The target is a Thoeris protein ThsB TIR-like domain-containing protein from Chitinophagaceae, possibly a single domain of the full chain. Its site spans several helices and loops rich in aromatic side chains, and the binder was a 120-residue nanobody.

Target sequence: MTRKVFFSFHYKRDIVRVSRIRNSGIVTSNYEKSSFLDHADWESIQRKGSSAIKDWIDSQLIGSTVTCVLIGSETNDREWVHYEIEQSVLRKNAVLGVYVHNMKDFNGNVDRPGFNPLAKHKINGYDLQLIAPVYDWELHDGYRSFGGWIDQAVSKFKHIGHFRG

Starting nanobody: QVQLQESGGGLVQPGGSLRLSCAASGSTSTFDFMGWYRQDPGKGRELVALIDSDGKASYAGSVKGRFTISRDNAKNTVYLEMSSLKPEDTAVYYCNAQLLLNGRLLGEFWGQGTQVTVSS

Folding the sequences together gives this model.
């Protein structure tokens, strides 16, 4: 069974960086990503607004075992990222962070690091950031290392008895 | 059901030009982003060009100055005009369209791909 990874990210500022990771051969060949809306679900969500978005996120977490937060300069400011982290912990997914700001955008620019959004969350009374590992895609060779990062995160969450899959 | 249909691929000589088109059906919404990716066998898909709903385009460094992305929101269609084509541009090109709500990426759609081959 291919492991399903839920990616949580701020889209607009990091679209190129996020696209490179999510569509890289290391990710697409080895992991199942969460699915996206079909047409009928999209029209329903547009009519219903924010509560429908939460229900949709909850549904996309079903079947996933790992949540990977892609951390750019503004990711900590996004309420949906924090909702996704909270639900991932409640579902007993393993959680990891991956900084993306050292990846170049289409203009060849890196970005400033953002605050780690995992720092705002707790798991079993512990600070989540002390359990969930955090890496840097560029500095830590994410293309070659991502599989190992997933395994390390799963191991840490198993060790504390907080892993569904 | 949203479907993306690419057209315009083919065989060209180095230095030649092609125009790719991709029409979306089954959606009344304007996509927040449309774009083109390309893929060599055994590799992931590389983002080539991206255009938002306001027409703001951006390009990978390897294609800047040679490729132009544009869109027609009324037709839900994106285009890629490719010029000064090189053998390294040979790939399957995929159309991509994305829908966001309140900053969350909720919809992503792919075409089946169209082959572009640049060889003498």
């Amino acid at each position: 069974m291919t492991r399903k990874v839920f990616f949580s990210f701020h889209y607009k500022r990091d679209i190129v960086r996020v696209s490179r990771i999510r569509n890289s051969g290391i990710v697409t060949s080895n992991y199942e990503k969460s699915s996206f809306l079909d047409h009928a679900d999209w029209e329903s969500i547009q009519r219903k607004g924010s509560s429908a978005i939460k229900d949709w996120i909850d549904s996309q977490l079903i079947g996933s075992t790992v949540t990977c937060v892609l951390i750019g300069s503004e990711t900590n400011d996004r309420e949906w990222v924090h909702y996704e982290i909270e639900q991932s912990v409640l579902r007993k997914n393993a959680v990891l962070g991956v900084y993306v700001h050292n990846m170049k955008d289409f203009n060849g620019n890196v970005d400033r690091p953002g605050f780690n959004p995992l720092a705002k969350h707790k798991i079993n009374g512990y600070d989540l950031q002390l359990i969930a590992p955090v890496y840097d895609w560029e500095l830590h060779d994410g293309y070659r290392s991502f599989g190992g990062w997933i395994d390390q995160a799963v191991s840490k969450f198993k060790h504390i008895g907080h892993f569904r899959g | 059901q949203v479907q993306l249909q690419e057209s315009g691929g083919g065989l060209v000589q180095p230095g030649g030009s092609l125009r790719l088109s991709c029409a979306a059906s089954g959606s009344t919404s304007t996509f927040d982003f449309m774009g083109w990716y390309r893929q060599d066998p055994g590799k992931g898909r590389e983002l080539v060009a991206l255009i938002d709903s306001d027409g703001k385009a951006s390009y990978a460094g390897s294609v800047k100055g040679r490729f132009t992305i544009s869109r027609d929101n009324a037709k839900n269609t994106v285009y890629l005009e490719m010029s000064s084509l090189k053998p390294e541009d040979t790939a399957v090109y995929y159309c991509n369209a994305q829908l966001l709500l309140n900053g969350r990426l909720l919809g992503e759609f792919w075409g089946q791909g169209t082959q572009v081959t640049v060889s003498s």

Numbering runs sequentially along each chain, without an antibody scheme. All structures and binding outcomes here were computed, not measured.

At the start, the nanobody's CDR3 lay across target Tyr11, Phe36, Trp42 and Trp56, with salt bridges to target Arg22 and Glu84. CDR1 met target Trp42 and Gln46, while CDR2 and the framework covered target Ile15, Val16 and Phe106.

## Candidate 1: CDR1 and CDR3

By the model's reckoning, Thr28→Ile + Leu105→Tyr + Glu108→Ile made a far weaker binder than the starting design. Thr28 had only grazed the target, but Leu105 had nestled against target Phe9, Tyr11 and Phe36, and Glu108 had paired with target Arg22. The variant could not be placed reliably. Crowding that aromatic cluster or removing the charge partner may have been responsible.

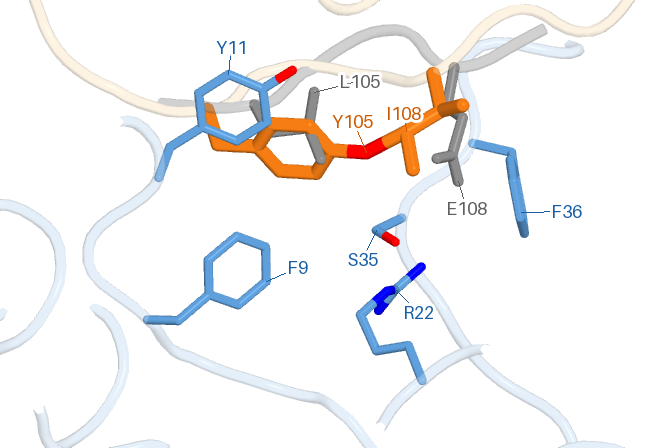
Leu105→Tyr and Glu108→Ile near target Phe9, Tyr11, Arg22 and Phe36, with old side chains gray, new ones orange and target residues blue. In every panel, a dashed line is a polar contact in that particular model; some don't hold up in repeat predictions, and the text doesn't count them.

## Candidate 2: position 106

Leu106→Met in CDR3 appeared inconsequential for predicted binding and was not kept. Leucine had made a backbone-to-backbone hydrogen bond with target Leu37 and rested against target Leu37, Trp42 and Trp56. The longer methionine preserved all this and also reached target Ile45 and Ile53, to no evident benefit.

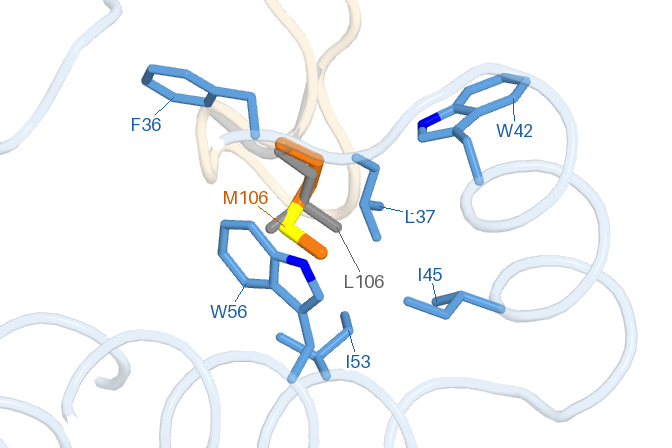
Leu106→Met among target Leu37, Trp42, Ile45, Ile53 and Trp56.

## Candidate 3: positions 50, 100 and 101

The predicted affinity of Leu50→Ser + Leu100→Ile + Leu101→Ser came out far behind the starting design's. Ile100 still leaned on target Tyr11, but Ser50 in CDR2 let go of target Ile15. Ser101 in CDR3 merely brushed the surface, where leucine had engaged target Trp42, Ile45 and Ile53. The small polar serines probably left too much hydrophobic surface uncovered.

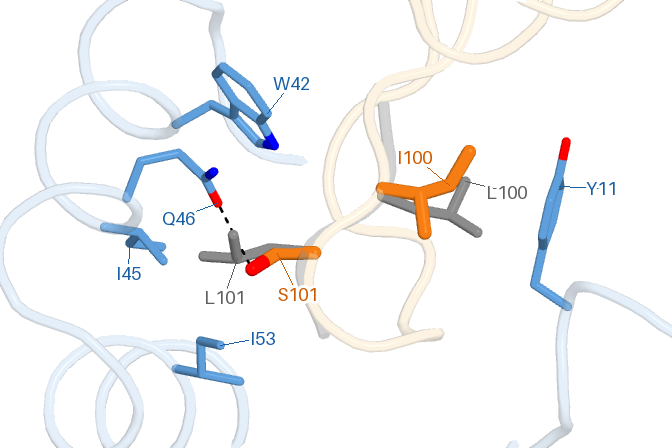
Leu101→Ser and Leu100→Ile beside target Tyr11, Trp42, Ile45 and Ile53.

## Candidate 4: position 99

When Leu99→Phe was introduced into CDR3, modelled binding held steady. The ring lay against target Trp42 just as leucine had, suggesting that either hydrophobic side chain would serve. Leucine stayed.

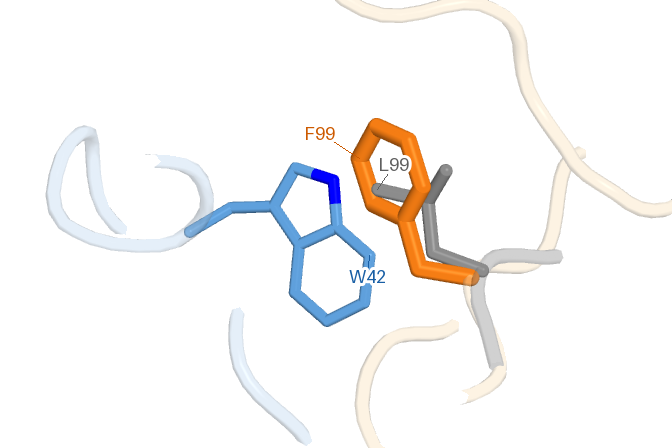
Leu99→Phe against target Trp42.

## Candidate 5: positions 29, 102 and 106

The model judged Ser29→Lys + Asn102→Phe + Leu106→Arg a far weaker binder than the starting design. Lys29 in CDR1 kept serine's hydrogen bond to target Gln46 but not the one to target Trp42, and Phe102, like asparagine, touched target Ile53. Arg106 lost both the backbone bond and the packing with target Leu37. Its charge between target Trp42 and Trp56 was a plausible, though unisolated, cause.

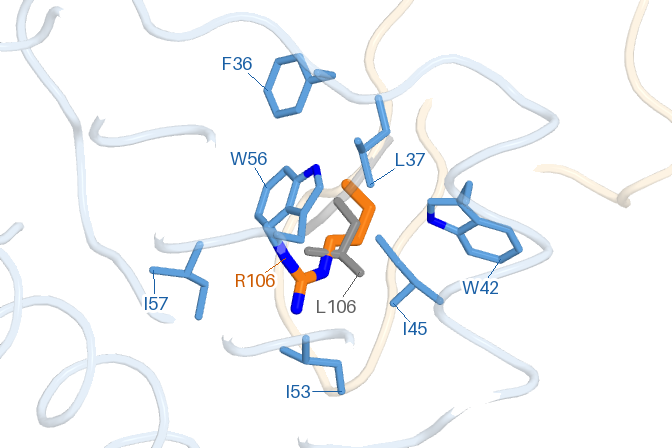
Leu106→Arg among target Leu37, Trp42 and Trp56.

## Candidate 6: positions 58, 104 and 105

Ser58→Gly + Arg104→Leu + Leu105→Phe appeared detrimental to predicted binding. Gly58 in CDR2 all but left target Phe106. Leu104 stayed on target Trp80 but gave up arginine's salt bridge to target Glu84 and its contact with target Trp56, while Phe105 lost target Phe36. The backbone bond to target Leu37 also vanished, hinting that CDR3 had shifted.

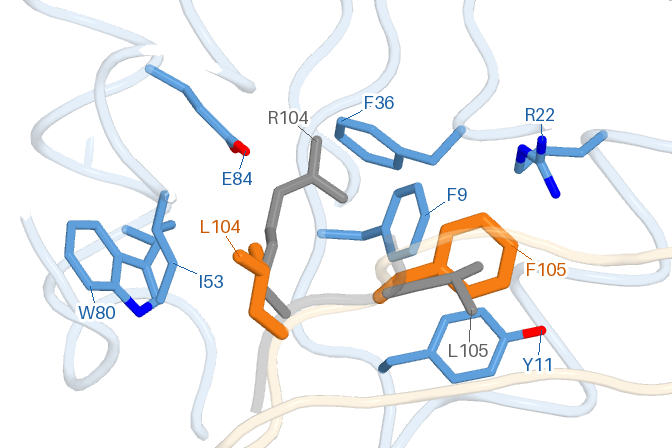
Arg104→Leu and Leu105→Phe with target Phe9, Tyr11, Phe36, Trp80 and Glu84.

## Candidate 7: a CDR2 pair

In predicted affinity, Ser58→Arg + Tyr59→Thr came out ahead of the starting design, and it became the best design so far. Arg58 lay against target Phe106, as serine had, and position 59 only skimmed that ring before and after. Arginine can stack favorably on aromatics, but the unchanged contacts did not explain the gain or show which swap supplied it.

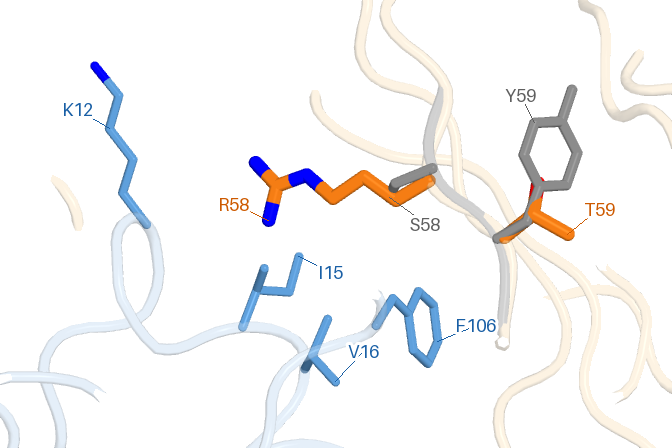
Ser58→Arg and Tyr59→Thr near target Ile15, Val16 and Phe106.

## Candidate 8: position 99 again

With Leu99→Phe placed in this new background, computed binding held steady. The ring now touched target His39 as well as Trp42, while binder Arg104 slipped off target Trp80. The swap was again left out.

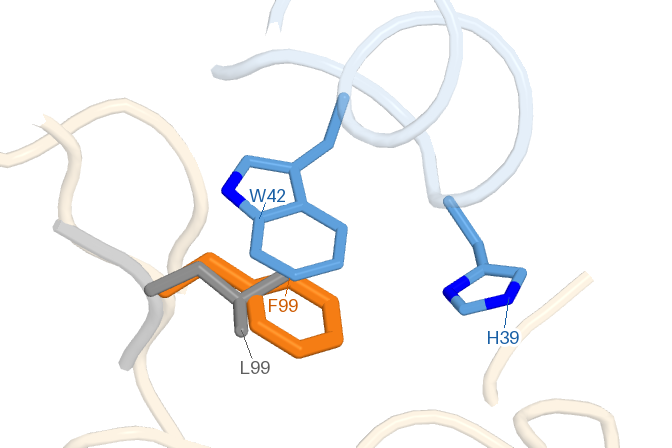
Leu99→Phe beside target His39 and Trp42.

## Candidate 9: positions 29 and 58

By the model's estimate, Ser29→Gly + Arg58→Gln bound about as well as the best design so far and was not adopted. Gly29 gave up contact with target Trp42, and binder Ser27 lost its hydrogen bond to target His39, so these CDR1 contacts seemed dispensable. Gln58 still covered target Phe106, suggesting that a positive charge was not essential there.

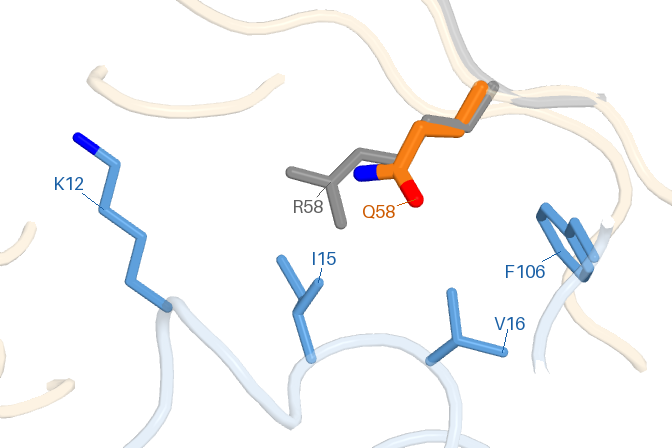
Arg58→Gln near target Ile15, Val16 and Phe106.

## Candidate 10: position 105

Leu105→Val appeared harmful to modelled binding. Valine retained target Tyr11 and Phe36 but no longer reached target Phe9. As a lone swap, it gave good evidence that this aromatic cluster favored leucine's extra length.

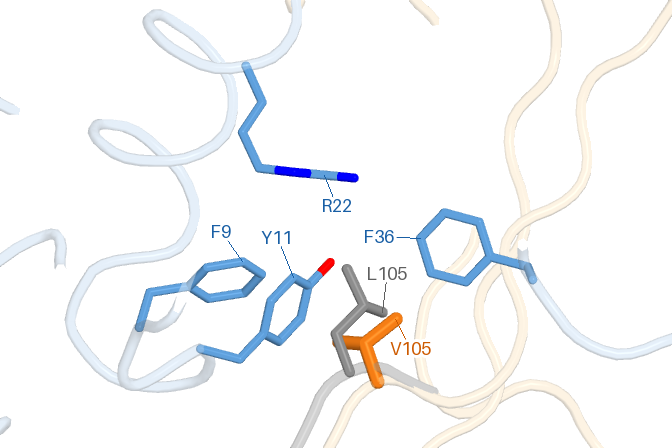
Leu105→Val facing target Phe9, Tyr11 and Phe36.

## Candidate 11: positions 26 and 105

The predicted affinity of Gly26→Ala + Leu105→Lys fell far behind that of the best design so far. The backbone of Gly26 in CDR1 had hydrogen-bonded to target His39, and Leu105 had filled the aromatic cluster. No trustworthy arrangement emerged for the variant. Burying lysine near target Arg22 could be costly, although alanine might also have strained CDR1.

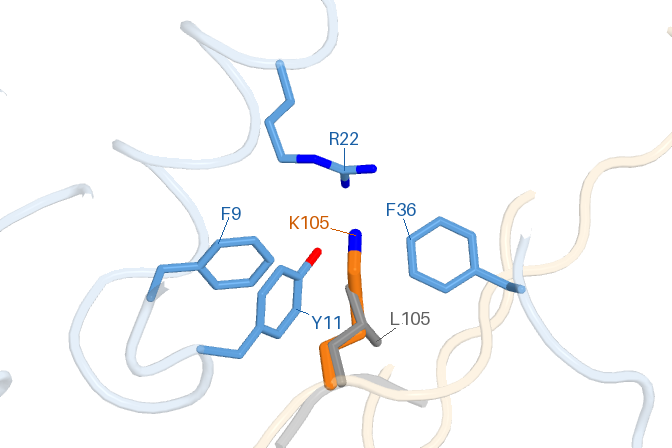
Leu105→Lys with target Phe9, Tyr11, Arg22 and Phe36.

## Candidate 12: positions 27 and 104

When Ser27→Thr + Arg104→Ser was introduced, predicted binding declined sharply. Thr27 lost serine's hold on target His39. Ser104 was too short to replace arginine's packing on target Trp56 and Trp80 or its salt bridge to target Glu84, and a new backbone bond from binder Asn102 to target Arg78 did not compensate. Since losing the Ser27 hydrogen bond had been tolerated earlier, position 104 was the likelier cause.

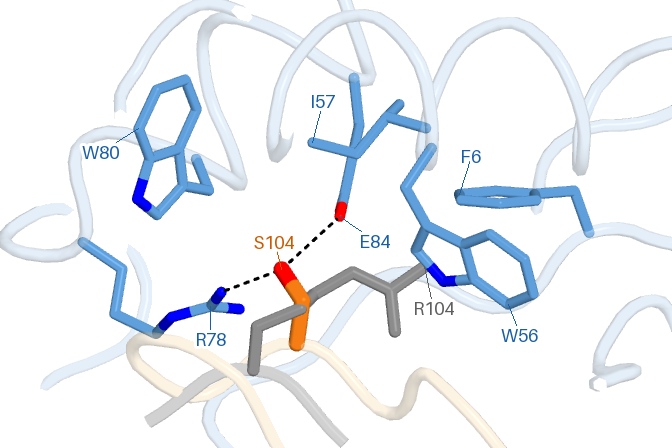
Arg104→Ser near target Trp56, Arg78, Trp80 and Glu84.

## Candidate 13: position 106 again

The model put Leu106→Val level with the best design so far, and leucine remained. Valine lost target Trp42 but kept target Leu37 and Trp56, along with the backbone bond, and new hydrogen bonds formed elsewhere to target Trp42 and Glu43. As with methionine, hydrophobic character seemed to matter more than size.

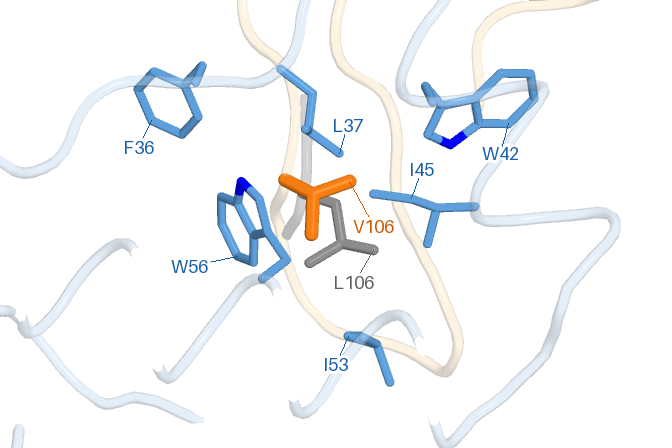
Leu106→Val among target Leu37, Trp42 and Trp56.

## Candidate 14: position 50

Leu50→Tyr in CDR2 appeared beneficial to predicted binding and joined the best design so far. Leucine had touched only target Ile15, whereas tyrosine spanned target Ile15 and Phe106. The broad ring probably covered this hydrophobic patch more completely.

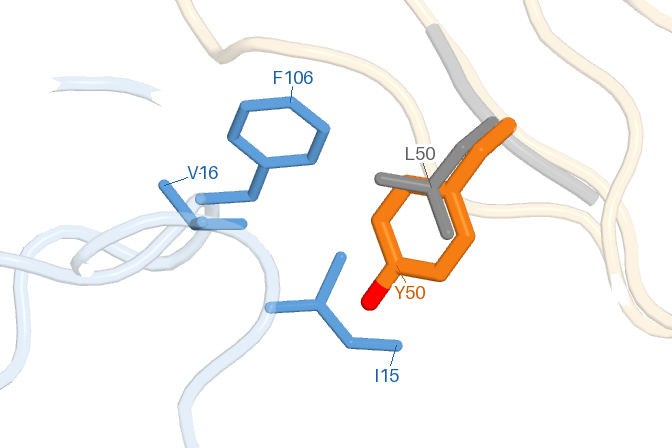
Leu50→Tyr beside target Ile15, Val16 and Phe106.

## Candidate 15: positions 33, 100 and 106

Set against the best design so far, the computed affinity of Phe33→Tyr + Leu100→Tyr + Leu106→Glu came out far behind. Phe33 in CDR1 had rested on target Ile15, Leu100 on target Tyr11, and Leu106 among target Leu37, Ile45 and Trp56. The model found no convincing way to seat the variant. A carboxylate in that greasy pocket was the most obvious suspect, though the swaps were not separated.

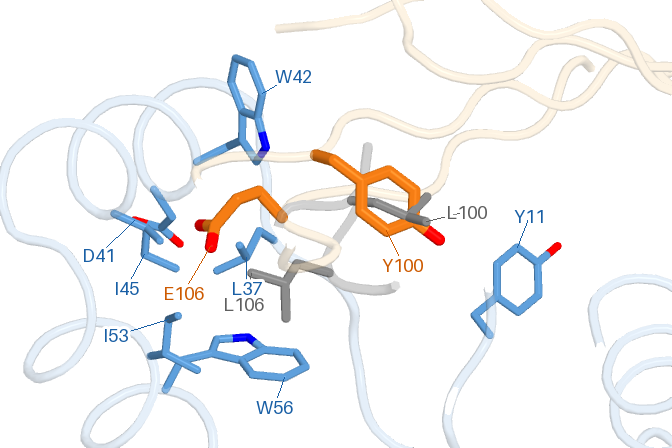
Leu106→Glu and Leu100→Tyr, laid onto the earlier design's pose, near target Tyr11, Leu37, Ile45 and Trp56.

## Candidate 16: positions 50, 98 and 99

Once Tyr50→Leu + Gln98→Phe + Leu99→His went in, modelled binding dropped steeply. Returning to Leu50 surrendered the reach to target Phe106, which presumably contributed. In CDR3, Phe98 lay against target Tyr11 and Ile15 without glutamine's hydrogen bond to that tyrosine, and the more polar His99 stayed on target Trp42. Binder Leu106 also lost its packing against target Leu37, so the larger ring at 98 may have disturbed the loop.

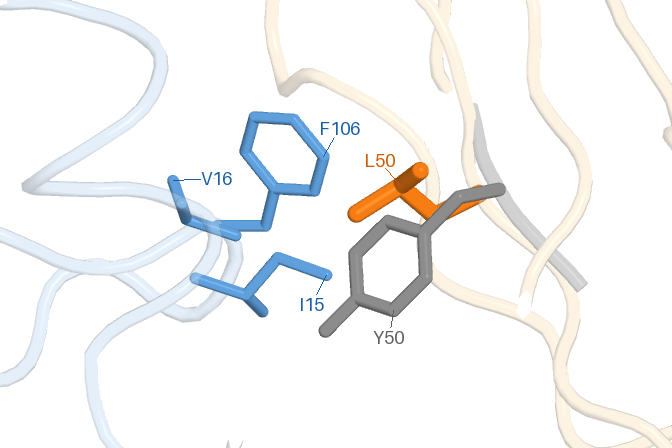
Tyr50→Leu beside target Ile15, Val16 and Phe106.

## Candidate 17: positions 33, 98 and 102

By the model's reckoning, Phe33→Tyr + Gln98→Val + Asn102→Asp was a stronger binder than the best design so far, and all three swaps were kept. Tyr33 added target Tyr11 to its contact with target Ile15, while Val98 stayed against target Tyr11 without the hydrogen bond. Asn102 had scarcely touched the target. Asp102 packed against and hydrogen-bonded to target Trp80 and made a backbone bond to target Arg78, despite the like charge of target Glu79 nearby. Binder Leu101 gained target Ile45 and Gln46. A better-anchored CDR3 tip may explain the gain, but no single swap could be credited.

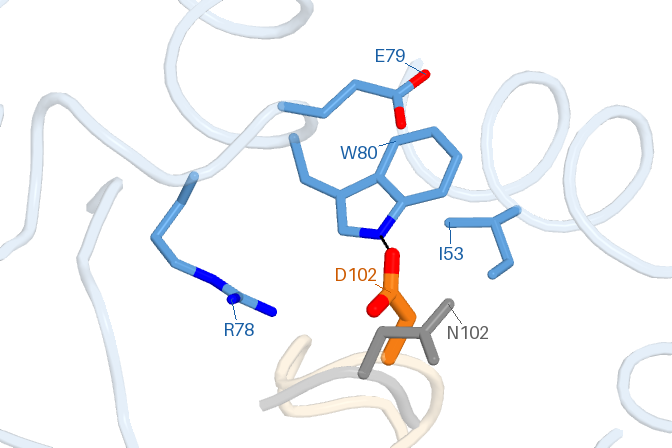
Asn102→Asp with target Arg78, Glu79 and Trp80.

## The resulting design

Candidate 17 was the best overall, carrying Phe33→Tyr + Leu50→Tyr + Ser58→Arg + Tyr59→Thr + Gln98→Val + Asn102→Asp. It was predicted to bind far better than the start, with a confidently modelled interface.

Final nanobody: QVQLQESGGGLVQPGGSLRLSCAASGSTSTFDYMGWYRQDPGKGRELVAYIDSDGKARTAGSVKGRFTISRDNAKNTVYLEMSSLKPEDTAVYYCNAVLLLDGRLLGEFWGQGTQVTVSS

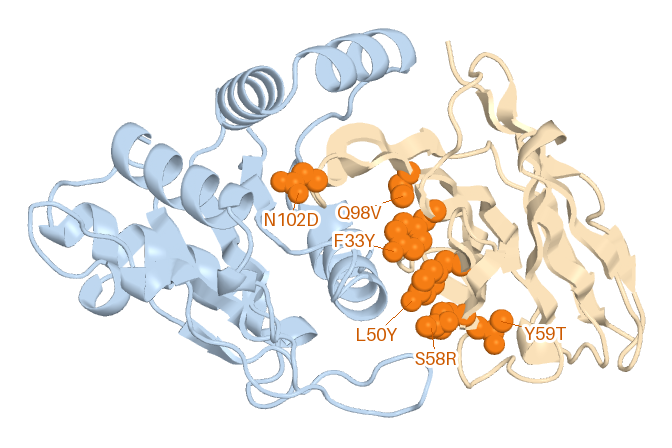
The whole final complex, with the target pale blue, the binder pale orange and side chains that differ from the start as orange spheres.

## What this target wants

The predictions favor a largely hydrophobic CDR3: leucine at 105 against target Phe9, Tyr11 and Phe36, and leucine, methionine or valine at 106, with its backbone paired to target Leu37. Position 99 accepts leucine or phenylalanine on target Trp42. Grouped swaps also argue for keeping Leu101, and the salt bridges from Arg104 to target Glu84 and from Glu108 to target Arg22.

Outside CDR3, the clearest preference is tyrosine at 50, bridging target Ile15 and Phe106. Arg58 with Thr59 is favored as a pair, and Tyr33, Val98 and Asp102 as a set. The predictions discourage shortening Leu105 and, less certainly, putting rings at 105, charges at 105 or 106, or serine at 50, 101 or 104.